# Reading a Binder Interface on an Adenylate Cyclase, One Substitution at a Time

## The two sequences

The target is adenylate cyclase from Crocinitomicaceae, possibly one domain of the full protein: MGVEIERKFLVKEELWNKVRPESGTRILQGYILSSPETVVRVRVHGEKGRITIKGKTQGVSRSEFEYAIPKADAEEMLKEFCEAKIIKVRYELKIDRFVWEVDEFESPKKGLILAEIELTNENEEFAHPEWLGKEVSHLPEYYNVNMI

The binder is a minibinder of 63 residues, and its starting sequence is: RRYFILEAGGPEAAQFAIDILEAERDRYREYAEEDPEGRDDDLQKADILQRVAEILRRIAAEQ

Modelled complex:
């Protein structure tokens, strides 16, 4: 996996509802361990389970290991080892050559809608859809780990 | 925004992940010995980490 550059935005719900795809993918995510040294995260994304282990931050980088696991094992880990869970539906929408990921949260903040776009470089220009609100890319309260 | 340099998969990634989980388990066991006030919480975390490592071993062996 290479370098990821993301921009994250709030979403204007009324305008988004006019263009939302008919179906999205349910995501359940929880943290078994979340410390400065190590993060252990489990995720069910549709029919797929994954466990992610993030190591110690070294400068501006952090090792990340992701391993596919059966959905049933991921669900068991979420139930038994995670006290708080993020529950959301992810929609994908293509605008020009970019794919937007728009997440509608059910937990912990029901009604929150966040949009993310992954870029190849920091200065890449992209169209701003009308449903796009305030950019929150650098606001810690909108990081997944800080929402639970 | 923070950048991630490496994402690994496959059998070697499974073993490497297990090694990390077991090292963290051992750290929490050590914390439990050093700090009686946090002992129960630390031992619970160590137990969970060990159980996660055992689950990963089973999954890797079935692949």
């Amino acid at each position: 996996m290479g370098v990821e550059i993301e921009r994250k935005f709030l979403v204007k719900e009324e305008l988004w509802n006019k263009v939302r795809p008919e179906s999205g993918t349910r995501i359940l995510q929880g943290y078994i361990l979340s410390s400065p040294e190590t993060v252990v995260r489990v995720r069910v994304h549709g029919e797929k389970g994954r466990i992610t282990i993030k190591g110690k931050t070294q400068g501006v980088s952090r090792s990340e290991f992701e391993y596919a696991i059966p959905k049933a094992d991921a669900e068991e880990m979420l139930k038994e080892f995670c006290e708080a869970k993020i529950i959301k539906v992810r929609y994908e929408l293509k605008i020009d050559r970019f794919v937007w990921e728009v997440d509608e949260f059910e937990s912990p903040k029901k009604g929150l809608i966040l949009a993310e776009i992954e870029l190849t470089n920091e200065n890449e220009e992209f169209a701003h859809p009308e449903w796009l609100g305030k950019e929150v890319s650098h606001l810690p309260e909108y990081y997944n780990v800080n929402m639970i | 925004r923070r950048y991630f340099i490496l994402e690994a998969g496959g059998p070697e990634a499974a073993q490497f992940a297990i090694d990390i989980l077991e090292a963290e388990r051992d750290r929490y066991r050590e914390y439990a010995e050093e700090d009686p006030e946090g002992r129960d919480d630390d031992l619970q975390k160590a137990d969970i980490l060990q159980r996660v490592a055992e689950i990963l071993r089973r999954i890797a062996a079935e692949q």

## The site

Every structure and every outcome below is computed; the verdicts on binding reflect how good the modelled interface looks, and no experiment stands behind them.

In the starting model, the binder lies against a target surface made mostly of strands. Near its start, binder L6 pairs backbone to backbone with target E64 and packs against target F65. The first binder helix then crosses a greasy patch: I20 and L21 meet target I53, L21 also reaches target V40, and Y28 meets target L33. On the same helix, E24 hydrogen-bonds to target T38. The second helix places L49 on target L33, I48 and V52 near target F81, and R58 in a salt bridge with target D73.

In each round, substitutions are made on the parent sequence, meaning the best design so far. A variant replaces the parent only if it is predicted to bind better.

## F16R

Is F16R, in the first binder helix, likely to hurt the interaction with the target?

Result: Yes, it is predicted to bind worse, so the parent stays. F16 packs against target F65, and R16 still touches that ring. Nearby, the backbones of binder A13 and A14 gain hydrogen bonds to target Y67, but binder I59 loses target D73 and binder Q63 loses its hydrogen bond to Y67. A likely reason is that a charged side chain suits an aromatic neighbour less well than a greasy one does.

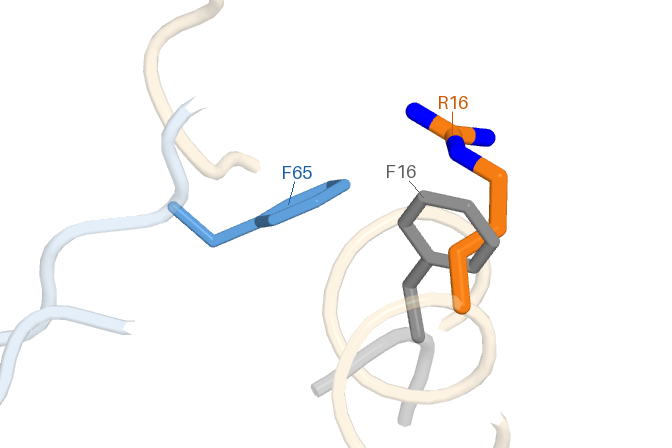
Close-up of F16R with target F65; the old side chain is gray, the new one orange and the target's residue blue. These views use one predicted model apiece and draw its polar contacts as dashes; the discussion ignores those that don't recur across predictions.

## L49E

What is the best estimate for L49E, in the second binder helix: does it strengthen, weaken or preserve binding?

Result: It weakens binding by a wide margin, by this estimate, and the parent stays. L49 packs against target L33. With E49, the modelling no longer settles on a trustworthy pose, so there are no new contacts to read. The probable cause is a negative charge placed where a greasy side chain met another greasy one.

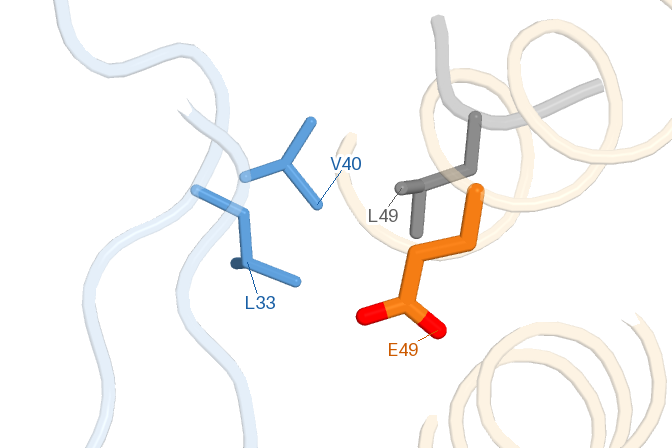
Close-up of L49E with target L33 and V40.

## R2H

Is the interaction likely to be reinforced by R2H, in the binder's first strand?

Result: No, it is predicted to stay about as it is, and the parent is kept. R2 only grazes target E4, V60 and R62. H2 packs against target V3 instead, and binder L56 picks up target I51. These modest gains come with no predicted benefit, and the contacts don't show why.

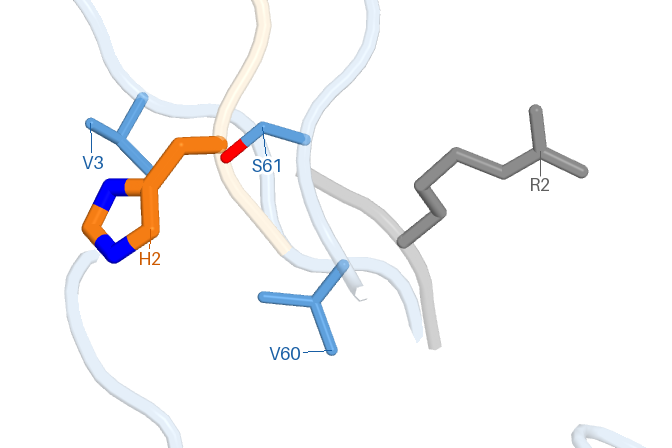
Close-up of R2H with target V3, V60 and S61, the old binder laid onto the new pose.

## K45Q

Suppose there is room only for variants that improve binding. Does K45Q, in the second binder helix, qualify?

Result: It qualifies; predicted binding goes up, and K45Q is carried forward. K45 has no lasting contact with the target, whereas the side chain of Q45 hydrogen-bonds to the backbone of target I32. Binder Y3 also comes to pack against target E64. The gain plausibly comes from an uncharged polar side chain finding a partner that the lysine did not.

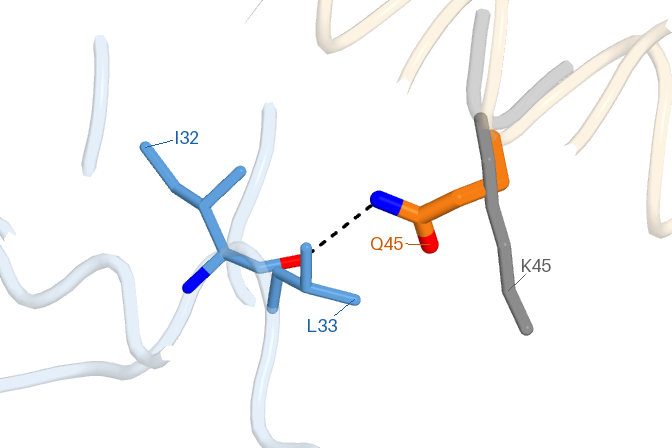
Close-up of K45Q with target I32 and L33.

## R27W

Does the R27W variant, changed in the first binder helix, outperform the parent sequence?

Result: No, it is predicted to underperform, and the parent stays. R27 lies close to target E37, though the contact is slight. W27 finds no steady partner, and binder A13 loses its packing on target Y67. One likely factor is the loss of a positive charge beside a negative one, with nothing gained by the large aromatic ring.

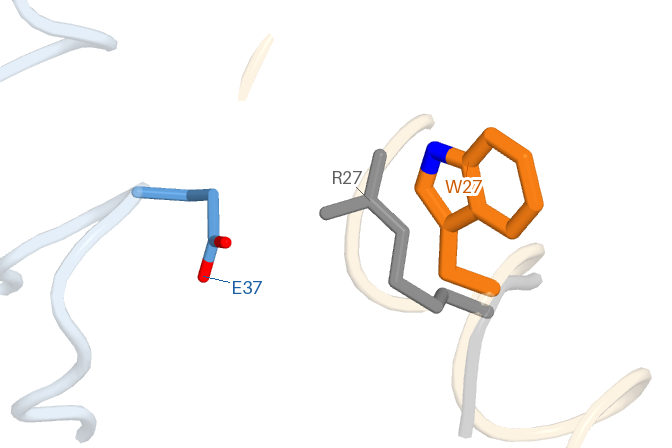
Close-up of R27W with target E37.

## G9N

Does the G9N variant, changed in the loop before the first helix, bind more tightly or more loosely than the parent?

Result: Neither; it is predicted to bind about as well, and the parent is kept. Neither G9 nor N9 holds a steady contact here. Binder Y3 loses its packing on target E64, yet the prediction does not move, so that contact seems to carry little weight on its own.

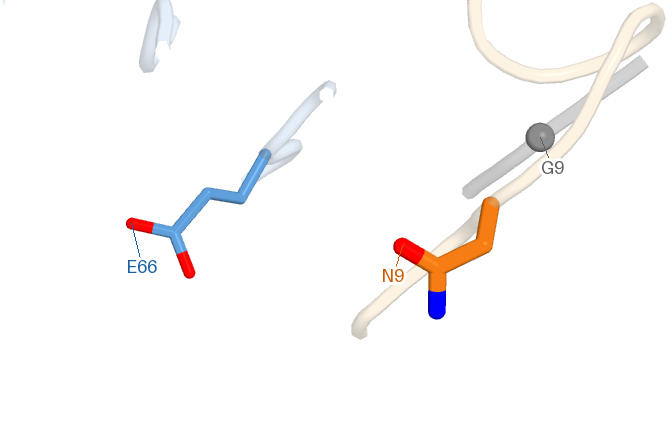
Close-up of G9N with target E66.

## R51L

Is R51L, in the second binder helix, likely to hurt the interaction?

Result: No, the interaction is predicted to stay much the same, and the parent is kept. R51 and L51 both pack against target F81. Elsewhere, contacts trade places: binder Y3 swaps target E4 and E64 for S61, binder I5 gains E64, and binder A13 moves from Y67 to F65. The shared packing on F81 may explain why the charge can go without cost.

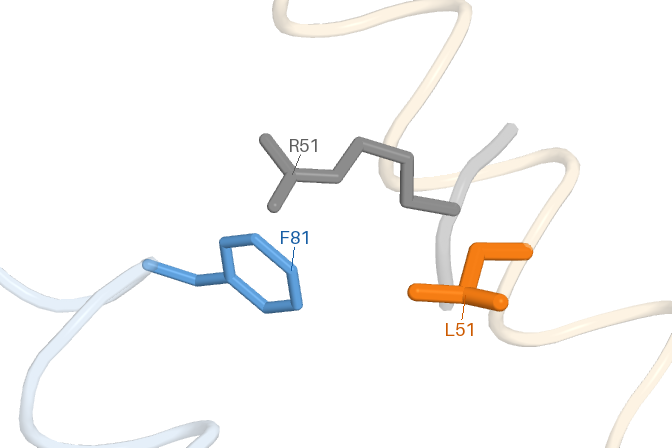
Close-up of R51L with target F81.

## R1G

What is the best estimate for R1G, at the very start of the binder: stronger, weaker or preserved binding?

Result: Preserved, by this estimate, and the parent is kept. Neither R1 nor G1 has a steady target contact. The model does lose binder Y3's packing on target E4 and E64, and binder L6's on F65. Why those losses leave the prediction flat is not clear from the contacts.

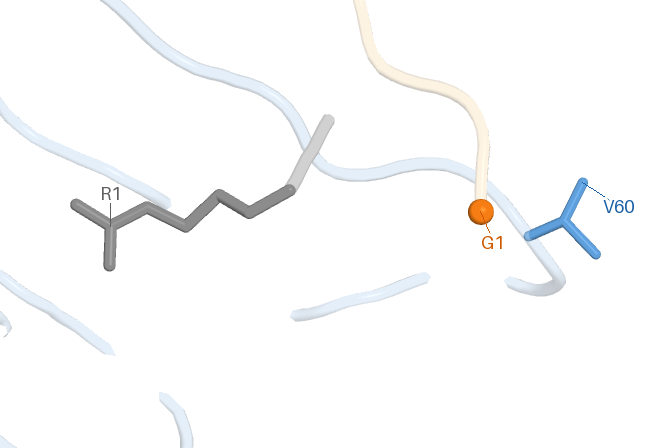
Close-up of R1G with target V60, the old binder laid onto the new pose.

## R1K + R2I + F16Y + I59F

Is the interaction likely to be reinforced by R1K + R2I + F16Y + I59F, two substitutions at the binder's start and one in each helix?

Result: No, it is likely undermined, with a large predicted drop, and the parent stays. K1 only brushes target S137 and Y143, while I2 packs on target I5. Y16 keeps F16's contact with target F65. F59 keeps I59's packing on target I69 and P70 but loses D73. Binder F4 gains backbone pairing with target R62, whereas Y3 loses E64 and A13 loses Y67. The contacts do not account for so large a fall, and the four changes cannot be separated.

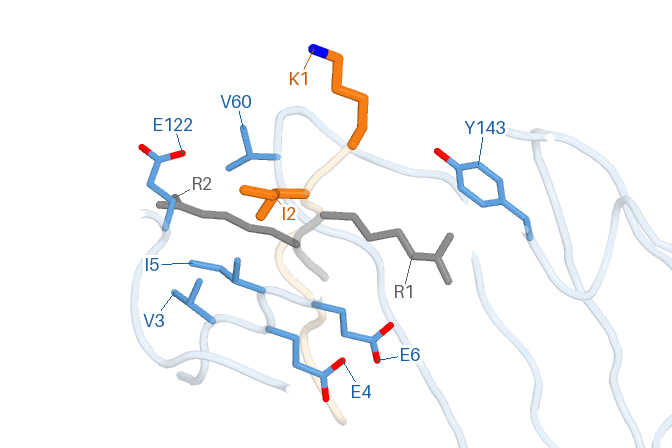
Close-up of R2I and R1K with target V3, E4, I5, E6, V60, E122 and Y143.

## I48M

With room only for variants that improve binding, does I48M, in the second binder helix, qualify?

Result: It doesn't; predicted binding falls sharply, and the parent stays. I48 packs on target F81. M48 keeps that contact and adds target I32, and binder F4 gains backbone pairing with target R62. Against this, binder V52 loses F81, I59 loses D73 and A13 loses Y67. The longer side chain may crowd its neighbours, though that is only a partial explanation.

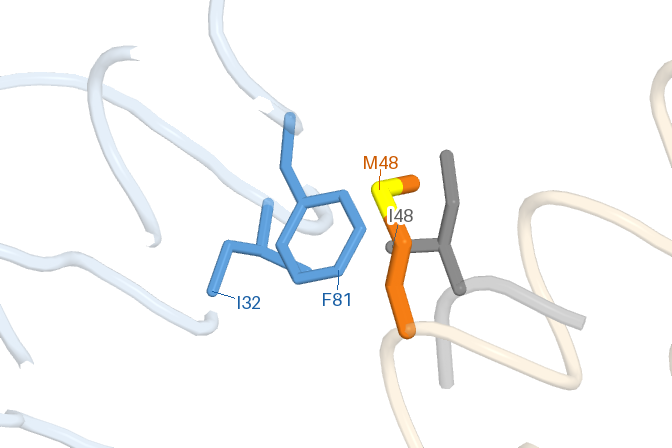
Close-up of I48M with target I32 and F81.

## Y3F + A13K + Q45N + R51E

Does the Y3F + A13K + Q45N + R51E variant, changed in the first strand and both helices, outperform the parent sequence?

Result: No, it is predicted to do far worse, and the parent stays. In the parent, Y3 hydrogen-bonds to target E4, A13 packs on Y67, Q45 bonds to the backbone of I32, and R51 packs on F81. In the variant, no reliable pose emerges for any of the four. Two of the changes alter charge, which may matter, but nothing here isolates a culprit.

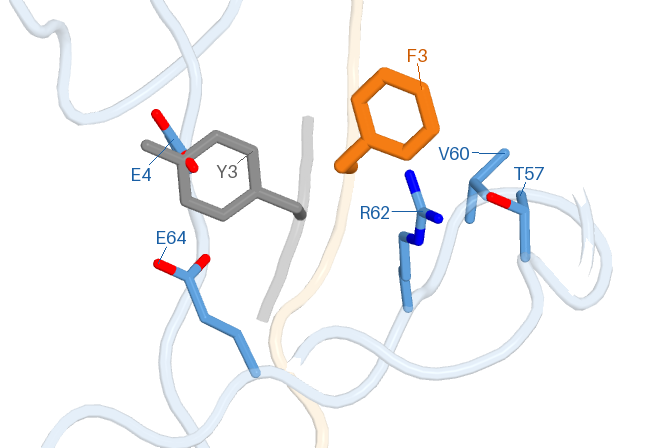
Close-up of Y3F with target E4, T57, V60, R62 and E64.

## R2Q + F16L + R58E + I59V

Does the R2Q + F16L + R58E + I59V variant, changed in the first strand and both helices, bind more tightly or more loosely than the parent?

Result: More loosely, by prediction, and the parent stays. Q2 packs on target I5 and E122, and L16 still packs on F65. E58 loses the salt bridge that R58 makes with target D73, and V59 only grazes a surface that I59 packs against. Binder F4, I5 and A8 gain contacts, while Y3 and L6 lose some. Placing a negative charge near D73 is a plausible cost, but the round does not prove it.

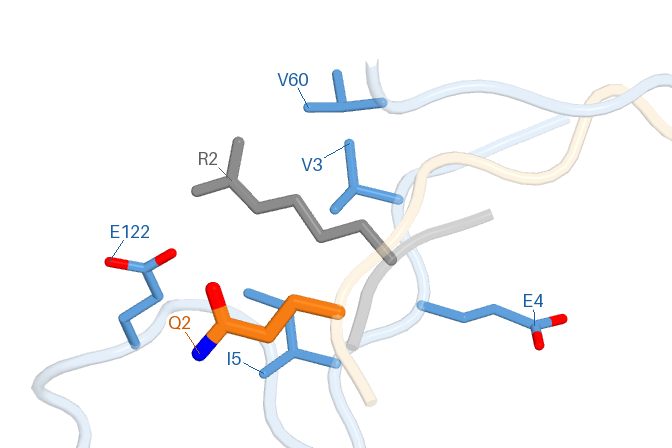
Close-up of R2Q with target V3, E4, I5, V60 and E122.

## A17M

Is A17M, in the first binder helix, likely to hurt the interaction?

Result: No, it is predicted to help, and A17M is carried forward. A17 hardly reaches target I53. M17 packs across target I51, T52, I53, F65 and Y67. Binder Y3 loses E4 and E64, and A13 loses its packing on Y67, but the balance is favourable. The likely reason is size: a longer greasy side chain covers more of a largely greasy patch.

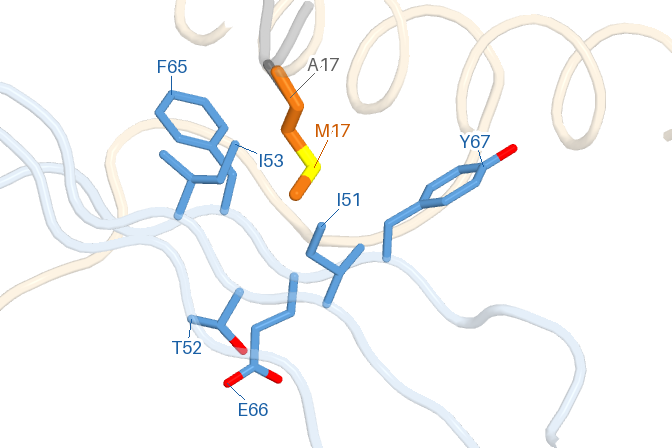
Close-up of A17M with target I51, T52, I53, F65, E66 and Y67.

## R1G, on the parent carrying M17

What is the best estimate for R1G on this newer parent: stronger, weaker or preserved binding?

Result: Preserved, by this estimate, and the parent is kept. R1 again has no steady contact. G1 pairs through its backbone with target E6, and binder A8 gains target F65 and E66. Even so, the prediction stays flat, and the contacts don't say why.

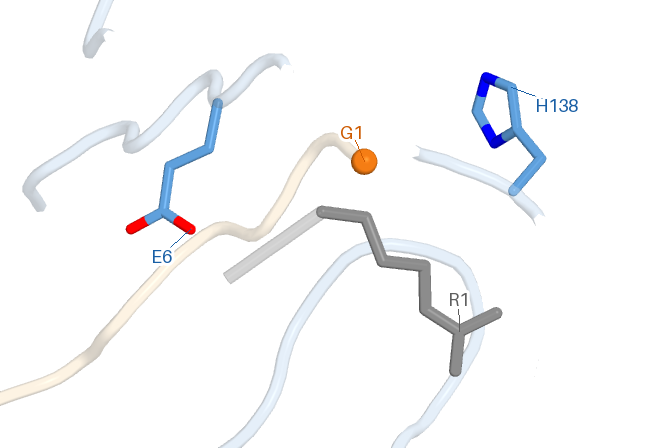
Close-up of R1G with target E6 and H138, the old binder laid onto the new pose.

## E24D

Is the interaction likely to be reinforced by E24D, in the first binder helix?

Result: No, it is likely undermined, and the parent stays. E24 packs on target L33 and T38 and hydrogen-bonds to T38. D24 keeps the hydrogen bond but loses the packing. The charge is unchanged, so the shorter side chain is the probable cause.

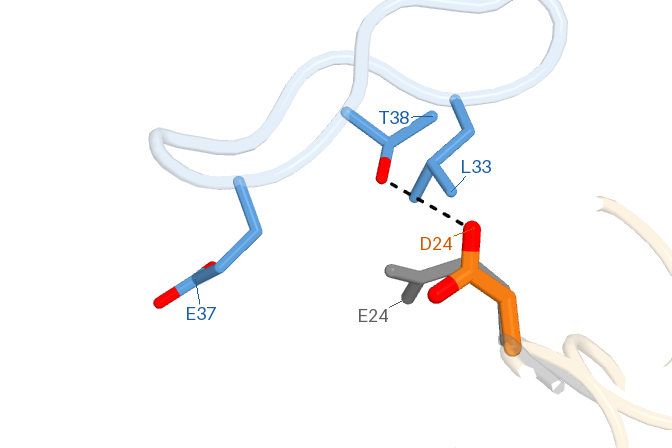
Close-up of E24D with target L33, E37 and T38.

## I5V + A13V + F16A + E33R

With room only for variants that improve binding, does I5V + A13V + F16A + E33R, one substitution in the first strand and three in the first helix, qualify?

Result: It qualifies; predicted binding goes up, and all four are carried forward. I5 has no steady contact, while V5 packs on target M1 and pairs through its backbone with R62 and E64. V13 packs on target F65, where A13 only grazed Y67. A16 still touches F65, and position 33 makes no steady contact before or after. Binder R1 gains a salt bridge with target E122, and L56 loses I51. The added contacts fit the gain, but credit cannot be divided among the four.

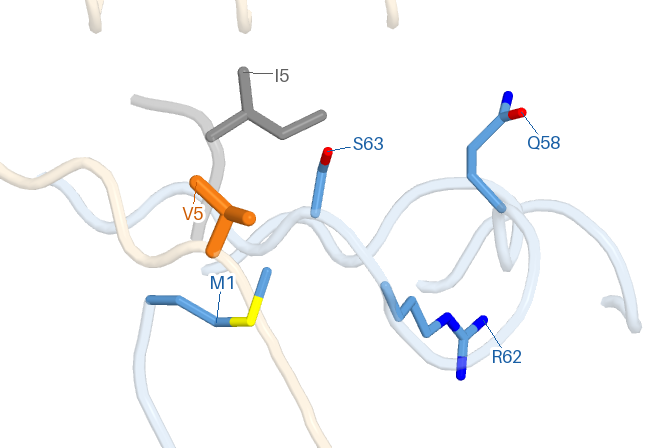
Close-up of I5V with target M1, Q58, R62 and S63.

## The final sequence

The overall best is the design from this last round, carrying I5V, A13V, F16A, A17M, E33R and K45Q. It is predicted to bind far better than the starting design: RRYFVLEAGGPEVAQAMIDILEAERDRYREYAREDPEGRDDDLQQADILQRVAEILRRIAAEQ

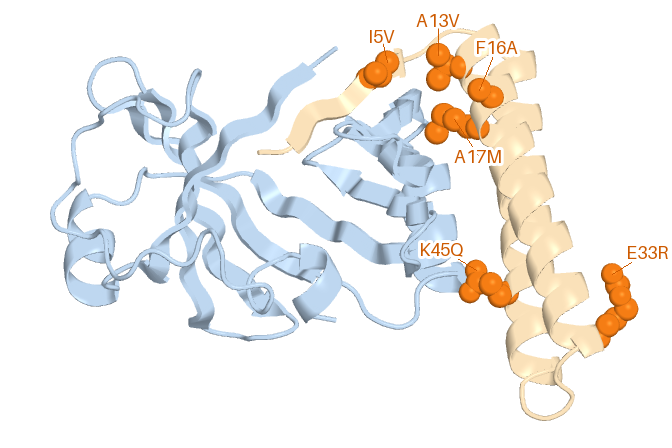
The whole final complex, with the target pale blue, the binder pale orange, and the side chains that differ from the start shown as orange spheres.

## What this target wants from a binder

The predictions favor greasy side chains over the patch formed by target L33, V40, I53, F65 and F81. Binder position 49 should stay greasy, since a negative charge there costs a great deal. Position 48 favors isoleucine over methionine, while position 17 favors methionine over alanine, so extra length helps only in some places.

Position 16 is subtler. Arginine alone does worse there, yet alanine sits in the best design, so a large ring is not essential. Tyrosine and leucine appear only in losing combinations and cannot be judged separately.

Polar side chains need the right partner and reach. Position 45 favors glutamine over lysine, position 24 favors glutamate over the shorter aspartate, and position 27 favors arginine over tryptophan. Arginine at 58 faces target D73 and looks worth keeping, though its reversal was tried only alongside other changes.

Some positions are forgiving: R1G, R2H, G9N and R51L all leave the prediction about level. Above all, the predictions advise against placing charge in the greasy contacts, and against judging a substitution by its number of contacts alone.